Biochemist: A proline sits in a loop of our target, a BS ykrK family protein from Ligilactobacillus, flanked by acidic and hydrophobic residues. How does a nanobody meet that surface?

Target sequence: MEKINIKKQLDRFASKSLPLWEEFPDLELYMDQLVSLGNRYLNGLLETKITASMVNSYVKKGLMSRPQKKKYNAQHLAELLVISLLKSVYSLDTVKSYNAELLHEFSPKESYNGFANLFNETLKSIANSQLPPTPNTRSLNTLTKYLIINAVIYKLLGENLLDYSLTQTKKL

Starting nanobody: EVQLVESGGGLVQAGESLRLSCAASGSIGPRILMGWYRQPPGKQREGVAAIVLDRIIAYAESVKGRFAISKANAKNTVYLQMNSLRPEDTAVYYCKVAIRSTSYWGQGTQVTVSS

Predicted structure:
């Protein structure tokens, strides 16, 4: 009985996934559409909701690209998803360092899809009660991305399982 | 496998209207994006309108107020109502459906708007 409930919680969490870049609309978005999409893509992964004030702050601090004529595109949406996930564990200064050191040699699309694929594969491995695969690499860049993404997922999953456990205790 | 079939294209005069349809066949799970793209002559394909996560509707600025995207879930169909057509709307119009990490495209339907 306890094993069955744990498996169901892992499957529920792992049913969440990040979209790939190809799933983003290829259309300019206003701020309210950007925020709405960001929150809907992260629904069930993050409890904290994205606000327009947060987006403006990310742009002002140089974490997120400037909009053109107050309109946002797929690059902004990708940046917003990554920032929001990393911020759950790391300071914004650390997130800025991640972008500056780890992603500067790749296109925005390549950087985002690399992040999203690794994130989604890690979720799938955990749902199958398996350790995420350790990359066979001497690249500091690759190892650092792997560790950062695993930290985010373990924190989010730990919070999800704790909330479930507290809910079961209250049912007495 | 999902197959998309567009219909409703044709030749019209400026100021007239057309309604494009895109019917999806096969098993469709949660539809993340349903949208319309177009490729004008000699230009790259561009987004026209999309319904994302069954709620968020976005339009290209050039068609906002003239075009309306809608869907009929019971028929697995997305529509594009194109009003006040202009010669610059002349293009091959493509339907796109994205389901999780997989995208499907229709074969396209020609829309030609004469002066």
């Amino acid at each position: 009985m306890e094993k069955i409930n744990i498996k169901k919680q892992l499957d529920r969490f792992a049913s969440k996934s990040l979209p790939l870049w190809e799933e983003f609309p290829d259309l300019e978005l206003y701020m309210d559409q950007l925020v709405s999409l960001g929150n809907r893509y992260l629904n069930g992964l993050l409890e904290t909701k994205i606000t327009a004030s947060m987006v403006n702050s990310y742009v002002k601090k140089g974490l997120m690209s400037r909009p053109q004529k107050k309109k946002y595109n797929a690059q902004h949406l990708a940046e917003l998803l990554v920032i929001s996930l990393l911020k759950s564990v790391y300071s914004l200064d650390t997130v800025k360092s991640y972008n500056a050191e780890l992603l500067h040699e790749f296109s925005p699309k390549e950087s985002y899809n690399g992040f999203a694929n690794l994130f989604n594969e890690t979720l799938k491995s955990i749902a199958n009660s398996q350790l995420p695969p350790t990359p066979n690499t001497r690249s500091l860049n690759t190892l650092t991305k792997y560790l950062i993404i695993n930290a985010v997922i373990y924190k989010l999953l730990g919070e999800n399982l704790l909330d479930y456990s507290l809910t079961q205790t209250k049912k007495l | 496998e999902v197959q998309l079939v567009e219909s409703g294209g044709g030749l019209v005069q400026a100021g007239e209207s057309l309604r494009l349809s895109c019917a999806a066949s096969g098993s469709i799970g949660p539809r993340i994006l349903m949208g319309w793209y177009r490729q004008p002559p000699g230009k790259q394909r561009e987004g026209v309108a999309a319904i994302v996560l069954d709620r968020i509707i976005a339009y290209a600025e050039s068609v906002k107020g003239r075009f309306a995207i809608s869907k009929a879930n019971a028929k697995n169909t997305v529509y594009l109502q194109m009003n006040s057509l202009r010669p610059e709307d002349t293009a091959v119009y493509y339907c796109k459906v994205a389901i999780r990490s997989t995208s499907y495209w229709g074969q396209g339907t020609q829309v030609t708007v004469s002066s």

Structural biologist: Every structure here, and every gain, loss or tie, is computed rather than measured. Numbering is sequential along each chain, with no antibody scheme. The proline is Pro25, and the nanobody's Leu33 and Val52 rest against it. CDR2 lies along the target helix bearing Gln33, Leu37, Arg40 and Tyr41, while CDR3 approaches target Glu22 and Glu23. Each variant changes the nanobody and is compared with the reference, the best design so far.

Biochemist: What does Ile32→Leu do in CDR1?

Structural biologist: Predicted binding is essentially unchanged. Isoleucine only grazes target Glu23 and Tyr41, and leucine finds no steady partner, so little seems to be at stake.

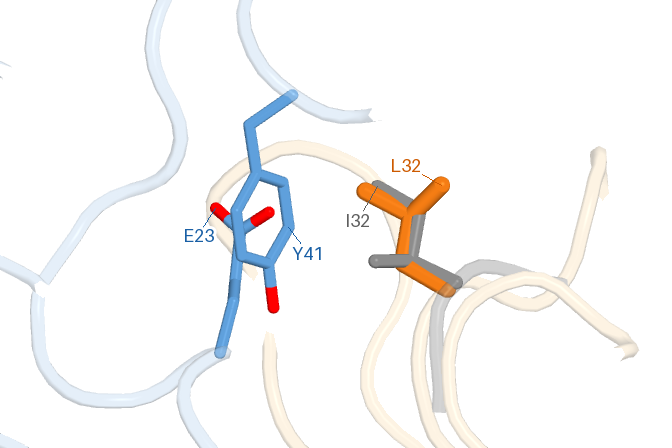
Ile32→Leu near target Glu23 and Tyr41, with the old side chain gray, the new one orange and target residues blue. The close-ups each come from a single predicted structure, whose polar contacts are dashed; the text follows the consensus of the predictions, so the two can differ.

Biochemist: And Ile57→Ala, in CDR2?

Structural biologist: It ranks lower. The backbone hydrogen bond to target Gln33 survives, but CDR3 loses contacts with target Leu20, Glu22 and Glu23, while CDR1 gains some with Ser17 and Glu23. The larger side chain may help seat the nanobody indirectly.

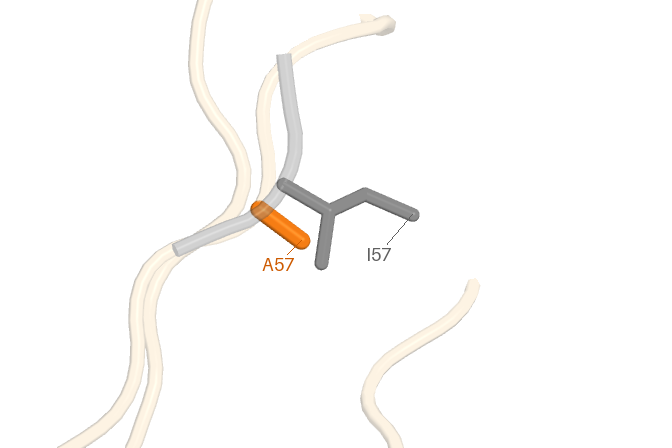
Ile57→Ala, with no target residue close enough to be drawn.

Biochemist: How does Leu53→Gln fare?

Structural biologist: Predicted binding is reduced. Leucine lies against target Arg40 and Tyr41. Glutamine keeps the tyrosine contact but trades the arginine packing for a backbone hydrogen bond, and nanobody Ser101 leaves target Leu20. A nonpolar side chain probably suits the ring and arginine's hydrocarbon stem better.

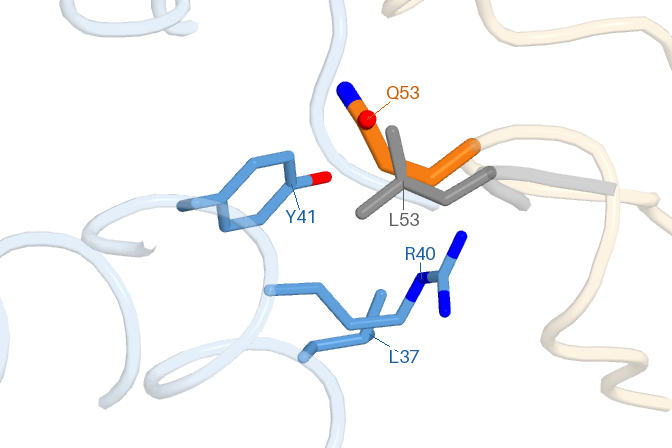
Leu53→Gln beside target Leu37, Arg40 and Tyr41.

Biochemist: What about Ala58→Phe + Arg100→Lys?

Structural biologist: That ranks far lower, and the complex cannot be modelled with confidence. Ala58 had nestled against target Leu27, and Arg100 had hydrogen-bonded to target Ser17. The ring may be too bulky, but either change could be responsible.

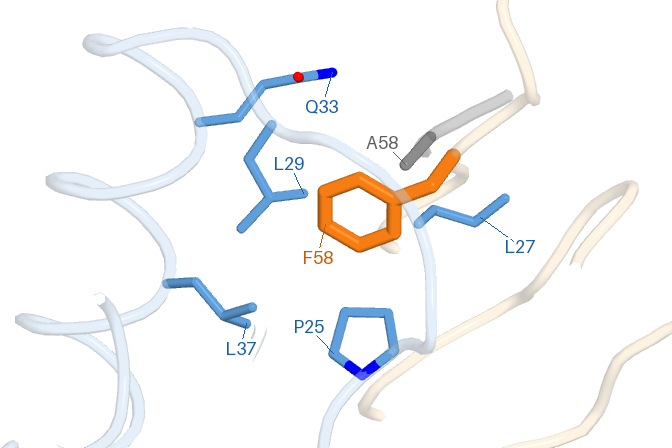
Ala58→Phe with target Pro25, Leu27, Leu29, Gln33 and Leu37.

Biochemist: And Leu53→Met + Ser101→Thr?

Structural biologist: The pair ranks about level. Methionine, also nonpolar, covers target Arg40 and Tyr41 as leucine does. Threonine keeps serine's contact with target Leu20 but lacks its backbone hydrogen bond to Glu23.

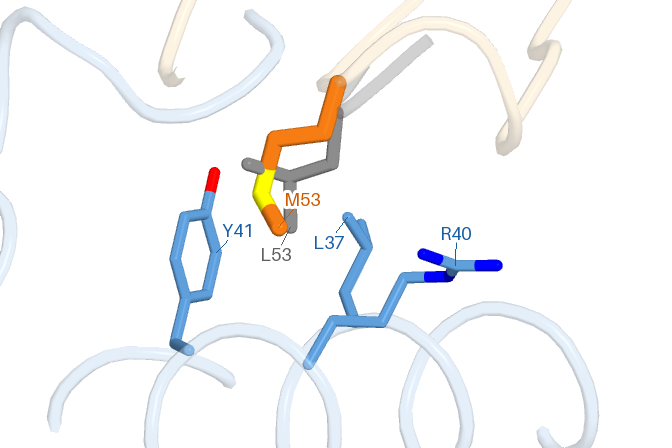
Leu53→Met beside target Leu37, Arg40 and Tyr41.

Biochemist: What happens with Ser103→Ile, in CDR3?

Structural biologist: It ranks higher and becomes the reference. Serine hardly reaches target Glu22, whereas isoleucine lies against both Glu22 and Glu23. Glutamates have nonpolar carbons behind their charged tips, and covering these plausibly outweighs the lost hydrogen bond between framework Glu61 and target Tyr30.

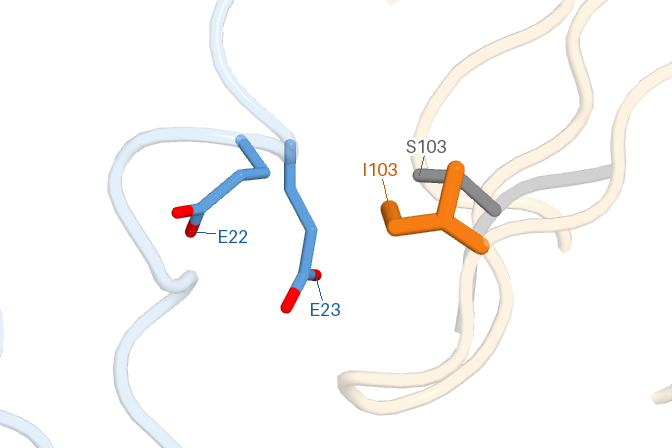
Ser103→Ile beside target Glu22 and Glu23.

Biochemist: With Ile103 in place, how does Ile32→Gln + Ile56→Val do?

Structural biologist: Predicted binding is reduced. Gln32 gives up a faint contact, and Val56 keeps only Leu37 from isoleucine's target patch of Gln33, Leu37 and Arg40. In CDR3, Lys96 loses its hydrogen bond to the target's Glu22 backbone, and Ile103 slips off Glu23. Neither change can be singled out.

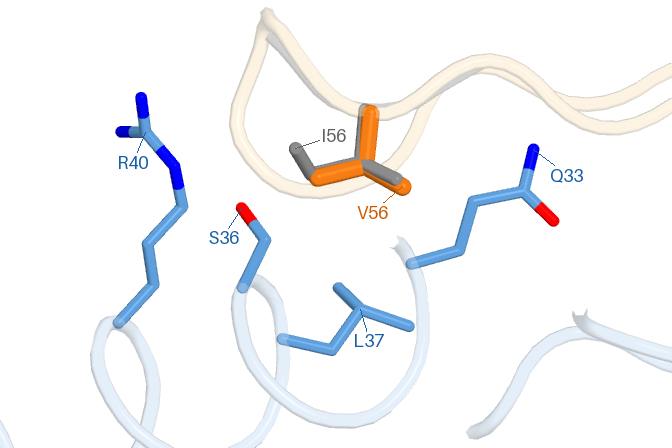
Ile56→Val facing target Gln33, Ser36, Leu37 and Arg40.

Biochemist: And Ala58→Thr alone?

Structural biologist: It ranks lower. Threonine retains target Leu27, adds Leu29 and hydrogen-bonds to the Glu28 backbone, yet nanobody Ala98 loses target Glu23. Extra bulk here may shift the nanobody, which would also fit the phenylalanine variant.

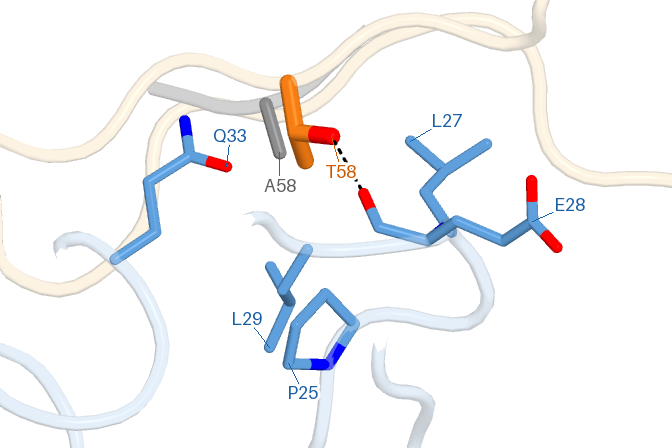
Ala58→Thr with target Pro25, Leu27, Glu28, Leu29 and Gln33.

Biochemist: What does Ile56→Val + Ala98→Ile give?

Structural biologist: Little difference in predicted binding, so the reference stays. Valine holds target Gln33 and Leu37 but not Arg40, and Ile98 meets target Glu23 as alanine does. Lys96 and Ile103 lose the same contacts as in the other valine variant, so those losses alone seem not to decide the outcome.

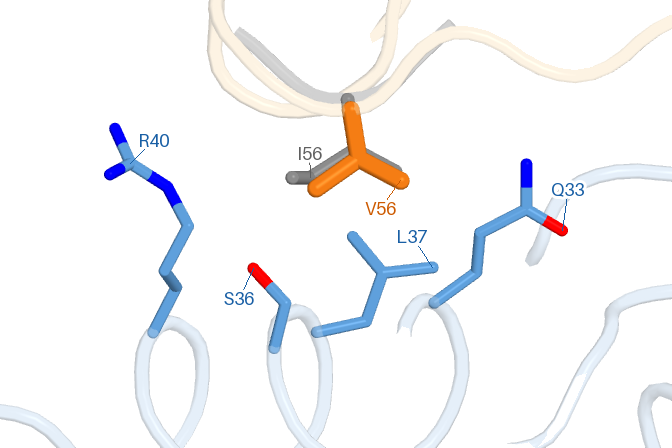
Ile56→Val facing target Gln33, Ser36, Leu37 and Arg40.

Biochemist: How about Val52→Leu?

Structural biologist: This variant ranks lower. Both side chains touch target Pro25 and Leu37, but with leucine, nanobody Leu33 comes off Pro25 and Ala98 off Glu23. The longer side chain may prop the surfaces apart.

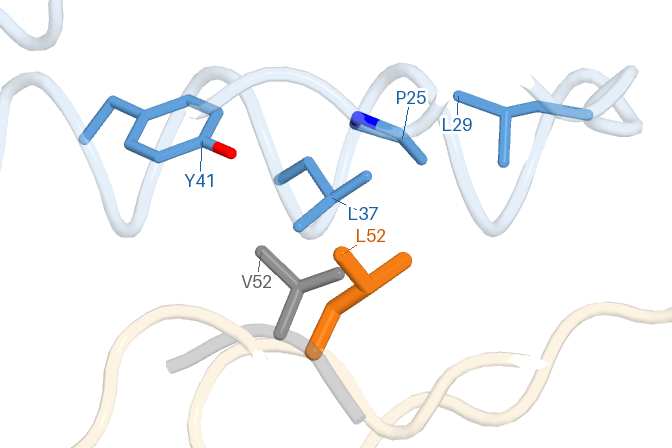
Val52→Leu among target Pro25, Leu29, Leu37 and Tyr41.

Biochemist: And Leu33→Thr, in CDR1?

Structural biologist: Predicted binding is reduced. Leucine rests on the nonpolar ring of target Pro25, while the shorter, more polar threonine merely brushes Glu23. Uncovering the proline is the likely cost.

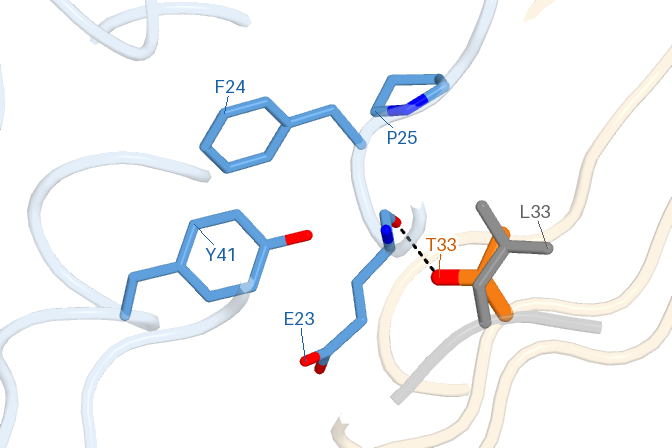
Leu33→Thr near target Glu23, Phe24, Pro25 and Tyr41.

Biochemist: What comes of Ala50→Val?

Structural biologist: It ranks about the same and is not kept. Alanine skims target Pro25 and Leu27, and valine makes firmer contact with Leu27. CDR3 meanwhile loses contacts with target Glu22 and Glu23, perhaps cancelling the gain.

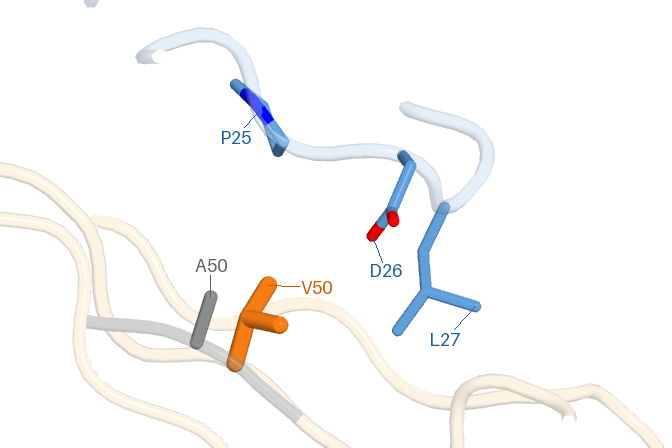
Ala50→Val near target Pro25, Asp26 and Leu27.

Biochemist: And Ile56→His?

Structural biologist: Predicted binding is sharply reduced, with no reliable placement of the nanobody. A flat, polar ring presumably fits poorly where isoleucine lies across target Gln33, Leu37 and Arg40, though there are no dependable contacts to confirm that.

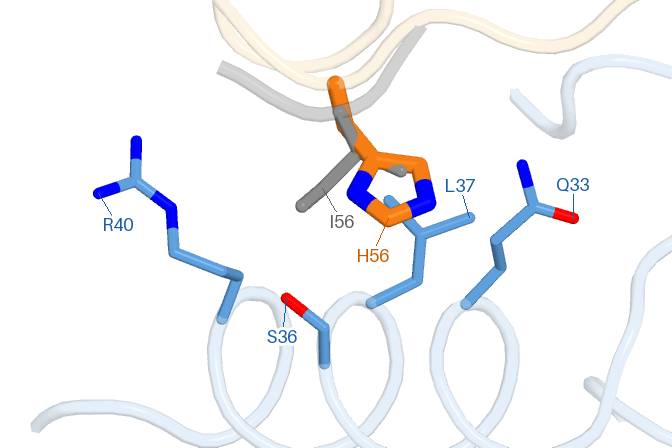
Ile56→His facing target Gln33, Ser36, Leu37 and Arg40.

Biochemist: What does Ser101→Gly do?

Structural biologist: It ranks higher, and the reference now carries Gly101 with Ile103. In the previous reference, serine only grazes target Leu20 and Glu23, and glycine just grazes Glu23. The contacts don't explain the gain, though glycine may let CDR3 bend more comfortably.

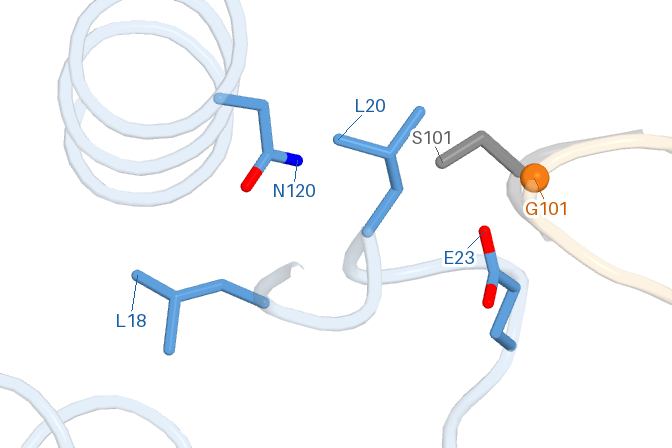
Ser101→Gly with target Leu18, Leu20, Glu23 and Asn120.

Biochemist: How does Ile32→Gln + Ile56→Val fare on this background?

Structural biologist: It again ranks lower. Ile32 now sits against target Glu23, a contact glutamine gives up. Val56 keeps target Leu37 and Arg40 but loses Gln33, while nanobody Val52 picks up Tyr41.

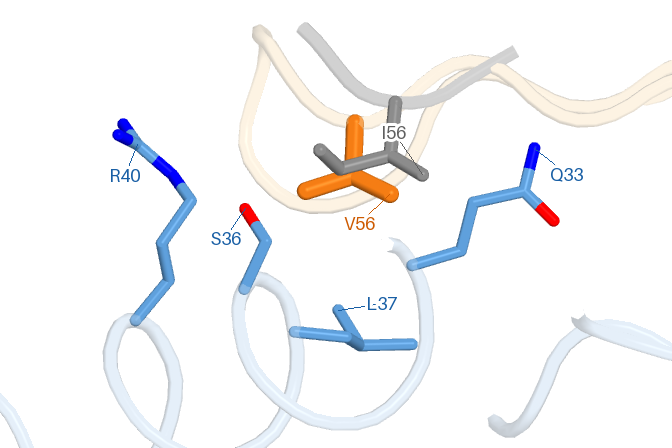
Ile56→Val facing target Gln33, Ser36, Leu37 and Arg40.

Biochemist: And Ile28→Ser + Ile56→Val?

Structural biologist: Predicted binding is improved, and both changes enter the reference. Neither residue at CDR1 position 28 steadily touches the target, and valine keeps Gln33 and Leu37 while releasing Arg40. These contacts offer no explanation, and neither change can take the credit alone. Valine is evidently tolerated, which casts suspicion on Gln32 in the earlier pairs.

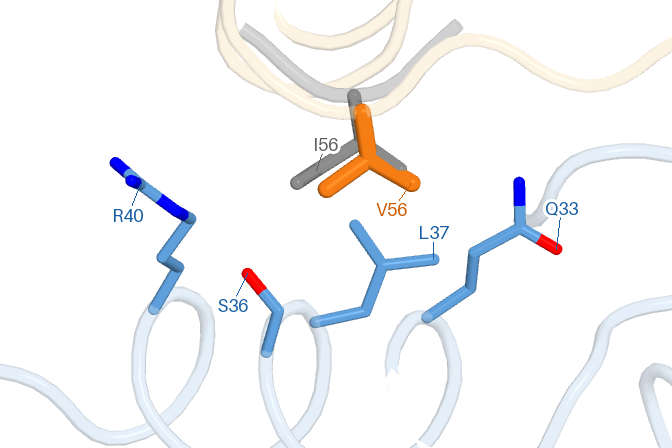
Ile56→Val facing target Gln33, Ser36, Leu37 and Arg40.

Biochemist: What about Val56→Leu?

Structural biologist: Leucine ranks lower, although it touches the same target residues, Gln33 and Leu37. Shape may matter, since valine and isoleucine branch right next to the backbone, while leucine and histidine do not.

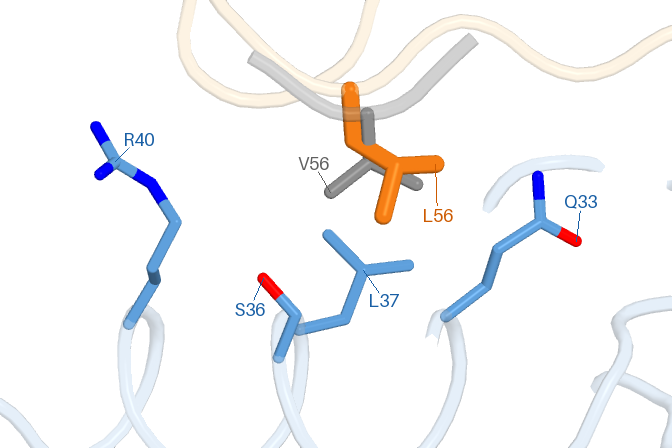
Val56→Leu facing target Gln33, Ser36, Leu37 and Arg40.

Biochemist: Which design is best overall?

Structural biologist: The one carrying Ile28→Ser + Ile56→Val + Ser101→Gly + Ser103→Ile. It ranks far higher than the start, and its interface is modelled with confidence.

Final nanobody: EVQLVESGGGLVQAGESLRLSCAASGSSGPRILMGWYRQPPGKQREGVAAIVLDRVIAYAESVKGRFAISKANAKNTVYLQMNSLRPEDTAVYYCKVAIRGTIYWGQGTQVTVSS

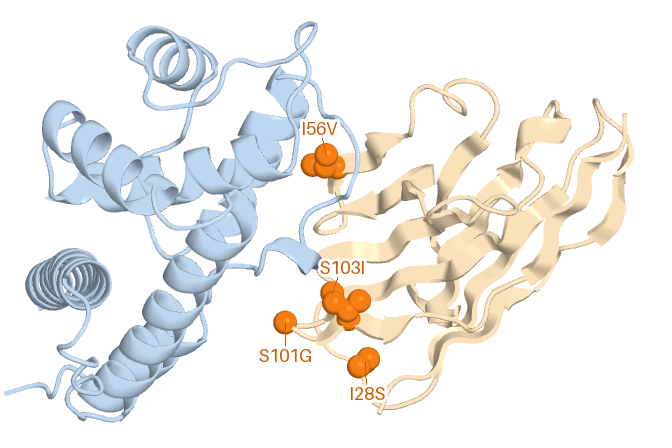
The final complex, with the target pale blue, the nanobody pale orange and side chains that differ from the start as orange spheres.

Biochemist: So what does this target want from a binder?

Structural biologist: The predictions favor closely fitted nonpolar side chains. On the nanobody, that means Leu33 over target Pro25, Val52 between Pro25 and Leu37, leucine or perhaps methionine at 53 against Arg40 and Tyr41, valine or isoleucine at 56 against Gln33 and Leu37, and a small Ala58 beside Leu27. In CDR3, they favor Ile103 across target Glu22 and Glu23, and Gly101, whose backbone hydrogen-bonds to Glu23 in the final model.

Polar contacts border this patch: nanobody Ile57 bonds through its backbone to Gln33, Lys96 to the Glu22 backbone, and Glu61 and Lys64 to Tyr30, while Glu61 forms a salt bridge with target Lys71. Of these nanobody positions, only 57 is varied, and it prefers isoleucine to alanine.

The predictions argue against extra bulk at nanobody positions 52 and 58, polar replacements at 33, 53 and probably 32, and leucine or histidine at 56. An added contact is not enough if it unsettles the fit elsewhere.